# Side-chain substitutions in an antibody Fv against an anti-sigma factor antagonist

Target, an anti-sigma factor antagonist from Nitrospirota (possibly a single domain): MRIAQRTNRDAVIFEITDEFTYSTRKEFTAAVEKVKQAGCRHLILNLRLVTFIDSAGIGLIALTAQQFQIEHRTLSLVGAQGTVKQTLELANIPKMVPLYPTDEAAVARRAA

Starting Fv, numbered sequentially along each chain: VH: QVQLQQSDAELVKPGASVKISCKASGYTFTRIIFHWVKQKPEQGLEWIGYIRTRNGKAKYNEKFKGKATLTADKSSSTAYMQLNSLTSEDSAVYFCKMEVLQYWGQGTTLTVSS VL: DIVMTQSQKFMSTSLGNRVSVTCKASQNVGFYLAWFQQKPGQSPKTLIYSAQFRNSGVPDRFTGSGSGTDFTLTINNVQSEDLAEYFCQQFNNFPYTFGGGTKLEIK

Predicted starting complex, target first:
Amino acid sequence: MRIAQRTNRDAVIFEITDEFTYSTRKEFTAAVEKVKQAGCRHLILNLRLVTFIDSAGIGLIALTAQQFQIEHRTLSLVGAQGTVKQTLELANIPKMVPLYPTDEAAVARRAA
Amino acid sequence: QVQLQQSDAELVKPGASVKISCKASGYTFTRIIFHWVKQKPEQGLEWIGYIRTRNGKAKYNEKFKGKATLTADKSSSTAYMQLNSLTSEDSAVYFCKMEVLQYWGQGTTLTVSS
Amino acid sequence: DIVMTQSQKFMSTSLGNRVSVTCKASQNVGFYLAWFQQKPGQSPKTLIYSAQFRNSGVPDRFTGSGSGTDFTLTINNVQSEDLAEYFCQQFNNFPYTFGGGTKLEIK
């Protein structure tokens, strides 16, 4: 896993590359905590470059979404494709975290 | 839509080998981790190992090293488990399962009988 | 190996009741636990992933809770189709291990 961070208006964007798995859980959790402590109110997980996600990765998204809801923060997913998108849908993730085609769509929804 | 279809039940003699297949459809094969699970009557479920179809790498429960060999064939969208040197203790139902999805194969019953 | 213990092998209940199936890990497994349902003559079906989240198509009456070592699957408003065996599995450490199962009977 590699996480490149950038900003779009009021959102912090994690561009996640390669695998989102059990072996990368601590890197992801640490990155989320760091942006929360820096005052992030809207986090976007850009999954466009994710090639594989396992049960631990799915669980981390779901747990992060639950924590963000309690803390009145917004989590959005963008760019999931192919089997990653299919996997998220079968794990019922869209009921917890909105899935958008692009960063701009996720930011626009928040601004409304 | 997503389906794991396993090979038919097998009746084999002790000392033989068997190769159980699990064909995936409705999902991109190279993005699958296949798990294999043994279920004996009265003994519940045991995890055998997994194979990543992306690179063919397998991870085994130490209990099944030497007994089981996991392989995958992209051209046929099929994962395989070979069981060697069969004994009556290998008589069980064997399942394949996708890691992150709710889909299990229908099971393959193996009977090792003299 | 992490031992997963389901202390009750059999449970009996009536339609509409609430039942709780427990699972205890010999070591801390965090949230890395799943619950499976196996109906008679069928393959297992995943109900709950990461201790508390339902897969798509799983009815809301199934809820998972707990973390670390103590986990519970709660079935509210039990229906006749809930007649099954229920297993937990940890996926925190290799080898992945299952609980011994709990058979739910409906009077």

All structures and outcomes here were predicted by a model, and none was measured experimentally.

## Step 1: Light-chain Phe31→Tyr + Asn55→Tyr + Asn92→Asp

Phe31 in CDR-L1 rested against target Leu63, Asn55 in CDR-L2 grazed target Leu90, Ala91 and Asn92, and light-chain Asn92 in CDR-L3 hydrogen-bonded to target Tyr22. By the model, the variant was far more likely to bind, and it became the working design.

Tyr31 and Asp92 preserved their predecessors' contacts, while Tyr55 settled against target Ala91. Its larger ring may have covered that nonpolar surface better, although credit could not be assigned to any one substitution.

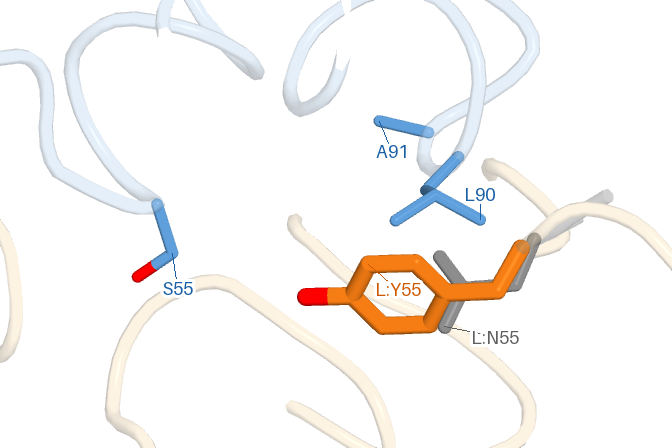
Light-chain Asn55→Tyr near target Ser55, Leu90 and Ala91, with the old side chain gray, the new one orange and target residues blue. Only one of the repeated predictions is pictured each time, with dashes for its possible hydrogen bonds; the text goes by what most predictions agree on, which may be fewer bonds.

## Step 2: Light-chain Tyr49→Arg + Ser50→Arg + Ser56→Leu

Framework Tyr49 lay against target Ile58, Gly59 and Ala91 and hydrogen-bonded to the Ala91 backbone. In CDR-L2, Ser50 skimmed target Ser55 and Gly59, and Ser56 met target Leu90 through packing and a backbone hydrogen bond. The modelled interface deteriorated sharply, and the variant was dropped.

No reliable placement on the target emerged. Long, charged arginines plausibly fitted poorly against this largely nonpolar helical surface.

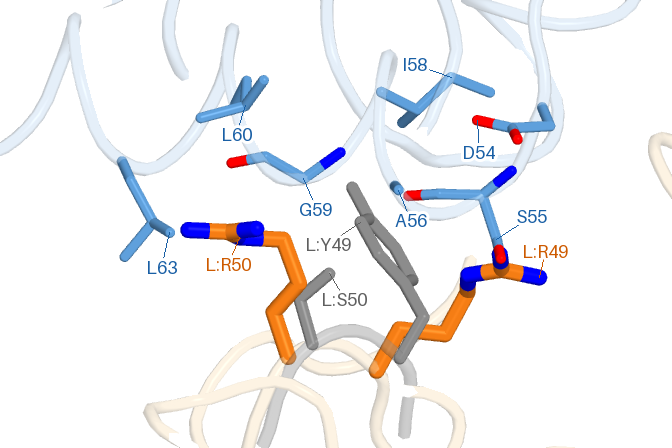
Light-chain Tyr49→Arg + Ser50→Arg, overlaid on the earlier design's pose near target Ser55, Ile58 and Gly59.

## Step 3: Light-chain Tyr31→Ala + Tyr32→Met + Asp92→Tyr

In CDR-L1, Tyr31 contacted target Leu63, and Tyr32 contacted target Tyr22 and Ala56. Asp92 hydrogen-bonded to Tyr22 through both backbone and side chain. The model judged this combination much less likely to bind, so it was set aside.

Ala31 scarcely reached Leu63, Met32 kept the old partners, and Tyr92 retained only the backbone bond. Removing neighboring rings may have cost broad, rigid packing surface.

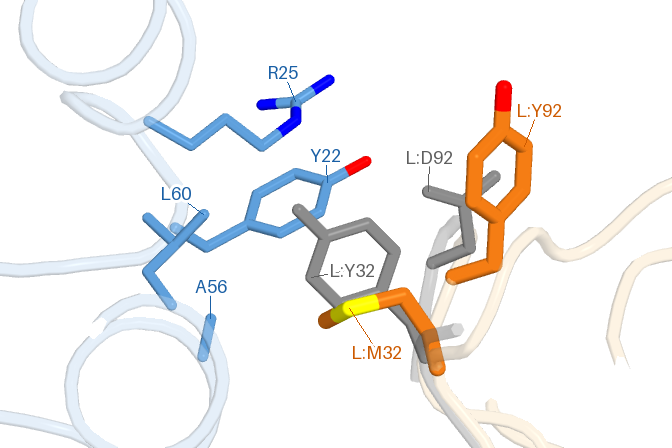
Light-chain Tyr32→Met + Asp92→Tyr near target Tyr22, Arg25 and Ala56.

## Step 4: Light-chain Tyr32→Val + Tyr49→Val + Asp92→Leu

Tyr32 and Tyr49 lay along the target helix bearing Ala56, Ile58 and Gly59, while Asp92 bonded to target Tyr22. Predicted binding became far less likely, and the working design stood.

The model could not place the variant with confidence. Valine is nonpolar but short, and probably could not fill the space either tyrosine left.

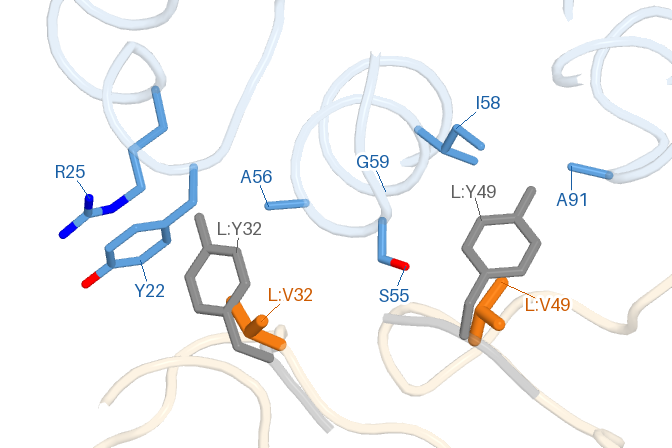
Light-chain Tyr49→Val + Tyr32→Val near target Tyr22, Ala56, Ile58, Gly59 and Ala91.

## Step 5: Heavy-chain Arg31→Lys + Glu99→Asp

Arg31 in CDR-H1 touched target Thr51 and Thr83 and hydrogen-bonded to the Thr51 backbone. Glu99 in CDR-H3 sat near the similarly charged target Asp54. The modelled interface improved, and both substitutions were carried forward.

Lys31 kept the hydrogen bond and the Thr83 contact but shifted its packing from Thr51 to target Phe52. Asp99 remained near Asp54, and the backbone of light-chain Tyr55 gained a bond to target Asn92. With both charges conserved, a better fit of the smaller side chains was a possible explanation.

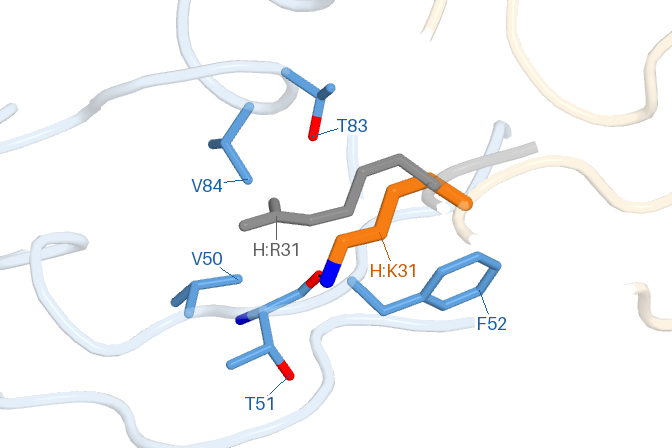
Heavy-chain Arg31→Lys near target Thr51, Phe52 and Thr83.

## Step 6: Light-chain Tyr32→Phe

Tyr32 now nestled against target Tyr22, Arg25 and Ala56. The modelled interface was essentially unchanged, and tyrosine stayed.

Phe32 reached the same residues, suggesting that the hydroxyl contributed little beyond what the ring supplied.

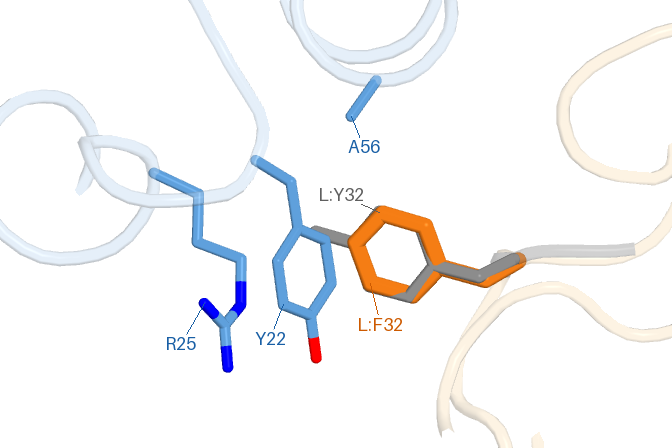
Light-chain Tyr32→Phe near target Tyr22, Arg25 and Ala56.

## Step 7: Heavy-chain Tyr103→Phe + light-chain Phe53→Leu

Tyr103 in CDR-H3 only brushed target Leu90, whereas Phe53 in CDR-L2 covered target Ala62, Leu63 and Met96. A large deterioration in the modelled interface followed, and neither substitution was kept.

Phe103 remained marginal, and Leu53 held only Met96. Light-chain Tyr49 also lost its packing with target Gly59 and its bond to the Ala91 backbone, and new bonds to target Ser55 did not compensate. Leucine's poorer coverage of the nonpolar patch was the likelier cause, though it was not tested alone.

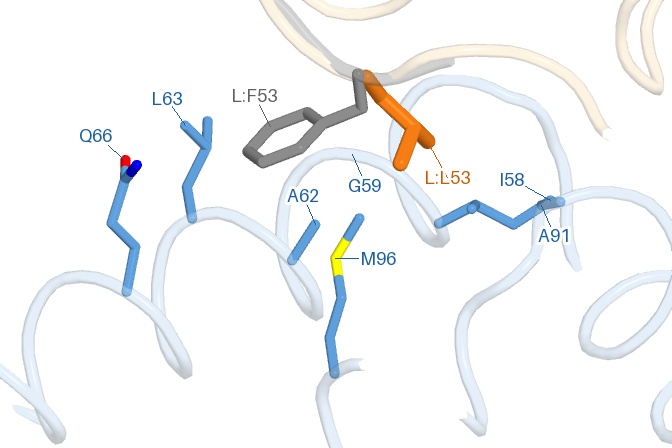
Light-chain Phe53→Leu near target Ala62, Leu63 and Met96.

## Step 8: Heavy-chain Val100→Ala + light-chain Tyr55→Leu

Val100 in CDR-H3 fitted against target Asp54 and Thr87. Tyr55 touched target Ala91 and bonded through its backbone to target Asn92. By the model, the variant was less likely to bind, and it was discarded.

Ala100 made only glancing contacts, while Leu55 kept Ala91 but lost the bond. Either smaller side chain could have loosened the fit.

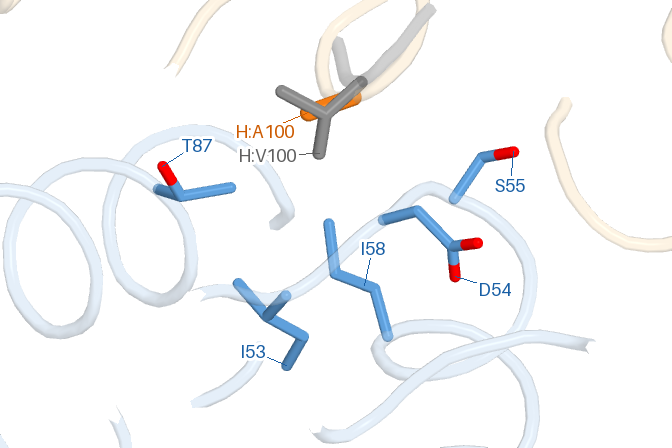
Heavy-chain Val100→Ala near target Asp54, Ser55 and Thr87.

## Step 9: Heavy-chain Thr28→Asp + light-chain Tyr55→Leu + Asn93→Asp

Thr28 in CDR-H1 touched target Thr83, Tyr55 met target Ala91 and Asn92, and Asn93 in CDR-L3 had no consistent partner. The modelled interface deteriorated, leaving the working design in place.

Asp28 still touched Thr83, Asp93 found no partner, and Leu55 again lacked the bond to Asn92. The repeated decline cast suspicion on Leu55, but the added negative charges could also have contributed.

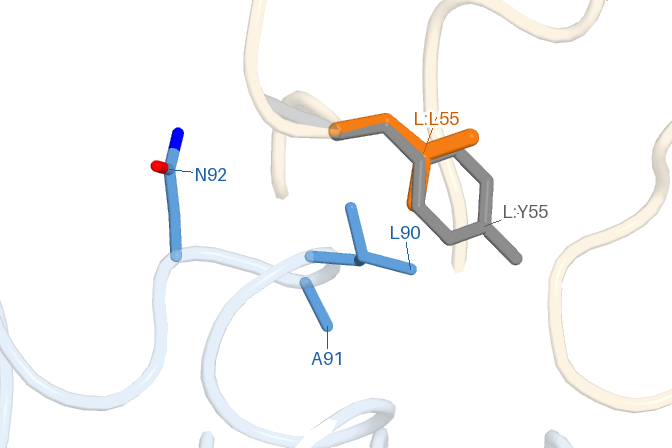
Light-chain Tyr55→Leu near target Leu90, Ala91 and Asn92.

## Step 10: Heavy-chain Val100→Arg + light-chain Gln52→Ser

Val100 lay against target Asp54 and Thr87, and Gln52 in CDR-L2 hydrogen-bonded to target Gln66. The model rated this pair less likely to bind, and it was not adopted.

Arg100 extended to target Phe52 and Ile53 and bonded to the Ile53 backbone, while Ser52 lost Gln66. Heavy-chain Leu101 lost target Thr87, and the light-chain backbone bonds to target Asn92 disappeared. The bulky arginine may have gained contacts at its neighbors' expense.

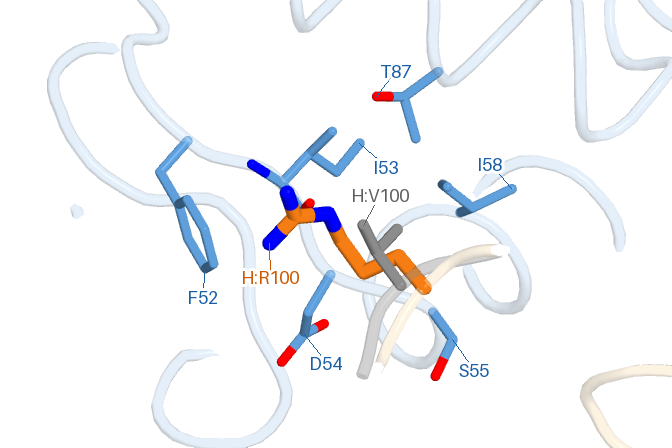
Heavy-chain Val100→Arg near target Phe52, Ile53, Asp54 and Thr87.

## Step 11: Light-chain Arg54→Tyr

Arg54 in CDR-L2 engaged target Asn92 through a backbone hydrogen bond. The modelled interface deteriorated with tyrosine, so arginine was retained.

Tyr54 made the same bond, and the contacts did not explain the decline.

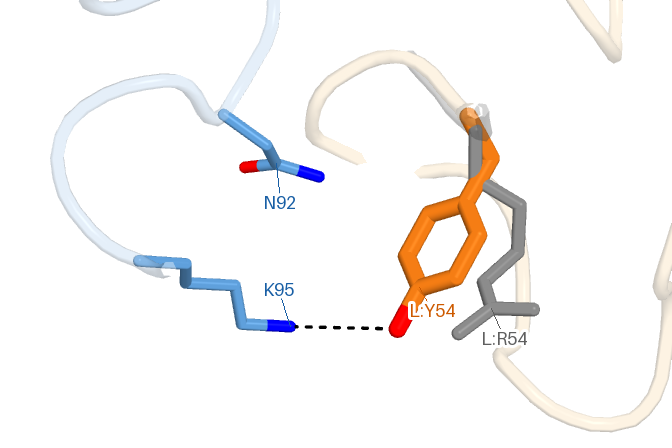
Light-chain Arg54→Tyr near target Asn92 and Lys95.

## Step 12: Light-chain Tyr31→Asp + Tyr55→Phe

Tyr31 leaned on target Leu63, and Tyr55 met target Ala91 and Asn92. Binding was predicted to be less likely, and both tyrosines stayed.

Asp31 hardly reached Leu63. Phe55 kept Ala91, but its backbone and that of light-chain Arg54 lost their bonds to target Asn92. A short, charged side chain was probably a poor partner for leucine, although the missing hydroxyl at position 55 may also have mattered.

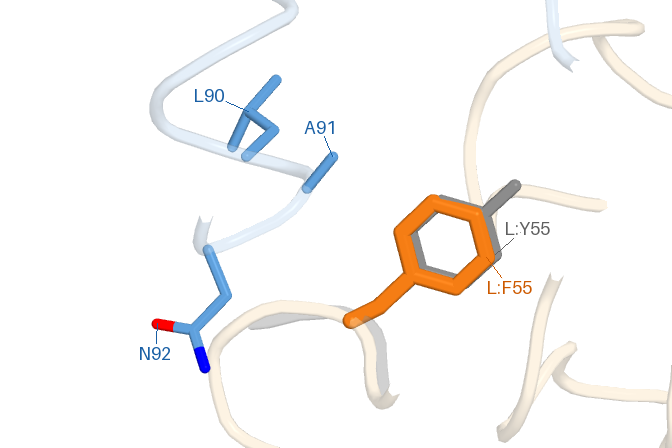
Light-chain Tyr55→Phe near target Leu90, Ala91 and Asn92.

## Step 13: Light-chain Gln52→Leu

Gln52 formed a hydrogen bond with target Gln66. By the model, the variant was about as likely to bind as the working design, which kept glutamine.

Leu52 only skirted target Leu63 and Gln66, and the backbone bonds to target Asn92 vanished again. These polar contacts therefore seemed dispensable, and their loss was an insufficient explanation for the earlier declines.

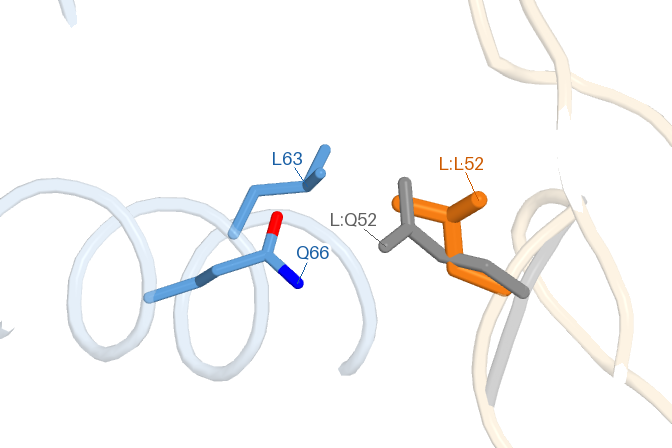
Light-chain Gln52→Leu near target Leu63 and Gln66.

## Step 14: Heavy-chain Asp99→His

Asp99 placed a negative charge close to target Asp54. The modelled interface held steady, and aspartate remained.

His99 removed the like-charge pairing but made only faint contact with target Asp54 and Ser55, while light-chain Ser50 gained a bond to the Ser55 backbone. The apparent repulsion may have cost little.

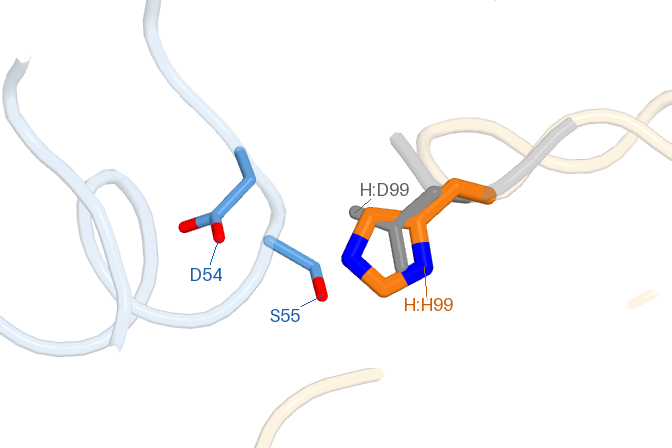
Heavy-chain Asp99→His near target Asp54 and Ser55.

## Step 15: Heavy-chain Val100→Pro

Val100 sat between target Asp54 and Thr87. Proline made the design more likely to bind, by the model, and entered the working design.

Pro100 kept both contacts, while heavy-chain Asp99 and the backbone of heavy-chain Leu101 gained hydrogen bonds to target Ser55. Proline resembles valine in size but restricts the backbone, so it may have held CDR-H3 in a suitable shape while filling space that alanine underfilled and arginine crowded.

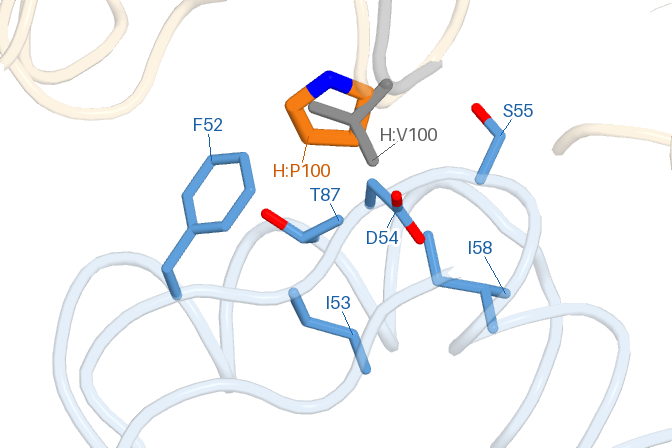
Heavy-chain Val100→Pro near target Asp54, Ser55 and Thr87.

## Step 16: Light-chain Asp92→Val

Asp92 hydrogen-bonded to target Tyr22 through backbone and side chain. The modelled interface neither improved nor deteriorated appreciably, so aspartate was kept.

Val92 lost those bonds and merely brushed Tyr22. Their apparent dispensability suggested that the declines in steps 3 and 4 owed more to the lost tyrosines, though other residues at position 92 might behave differently.

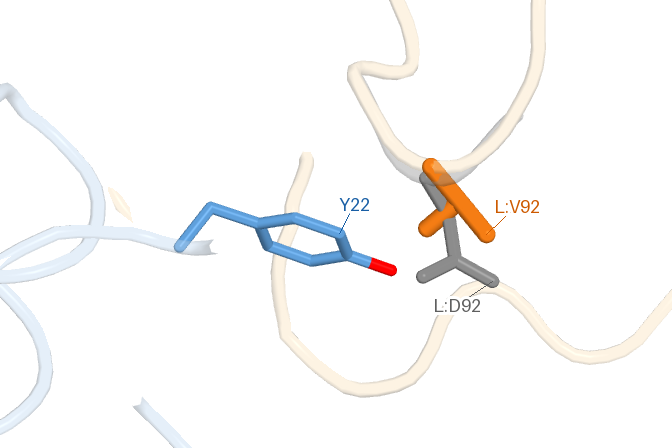
Light-chain Asp92→Val near target Tyr22.

## The final design and the target's preferences

The best design came from step 15. It carried heavy-chain Arg31→Lys + Glu99→Asp + Val100→Pro and light-chain Phe31→Tyr + Asn55→Tyr + Asn92→Asp. Its interface was confidently modelled, and it was predicted to be far more likely to bind than the starting Fv.

Final sequence: VH: QVQLQQSDAELVKPGASVKISCKASGYTFTKIIFHWVKQKPEQGLEWIGYIRTRNGKAKYNEKFKGKATLTADKSSSTAYMQLNSLTSEDSAVYFCKMDPLQYWGQGTTLTVSS VL: DIVMTQSQKFMSTSLGNRVSVTCKASQNVGYYLAWFQQKPGQSPKTLIYSAQFRYSGVPDRFTGSGSGTDFTLTINNVQSEDLAEYFCQQFDNFPYTFGGGTKLEIK

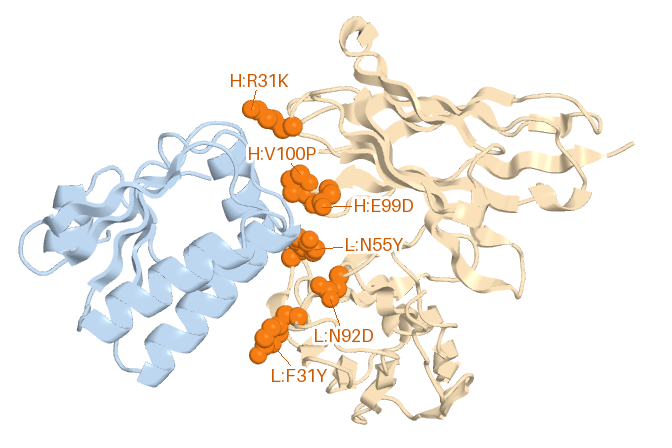
The final complex, with the target pale blue, the binder pale orange and side chains differing from the start as orange spheres.

The predictions favored aromatic light-chain side chains over the target's nonpolar helical surface: Tyr31 at Leu63, Tyr or Phe32 at Tyr22 and Ala56, Tyr49 at Ile58 and Gly59, Phe53 at Ala62, Leu63 and Met96, and Tyr55 at Ala91. Variants with aliphatic or charged replacements there fared worse, although always alongside other substitutions. Light-chain Arg54 was preferred to tyrosine for unclear reasons.

On the heavy chain, the predictions favored compact, rigid Pro100 against target Asp54 and Thr87, with its neighbors hydrogen-bonding to target Ser55, and Lys31 paired with Asp99. Heavy-chain Tyr27 and Leu101 at target Thr87, and the salt bridge from heavy-chain Arg54 to target Glu19, also featured in the final interface but were never varied.

Light-chain positions 52 and 92 and heavy-chain position 99 each tolerated a chemically different residue. The predictions argued mainly against stripping rings from the light-chain face, placing charges against its nonpolar partners, and making heavy-chain position 100 much smaller or much larger.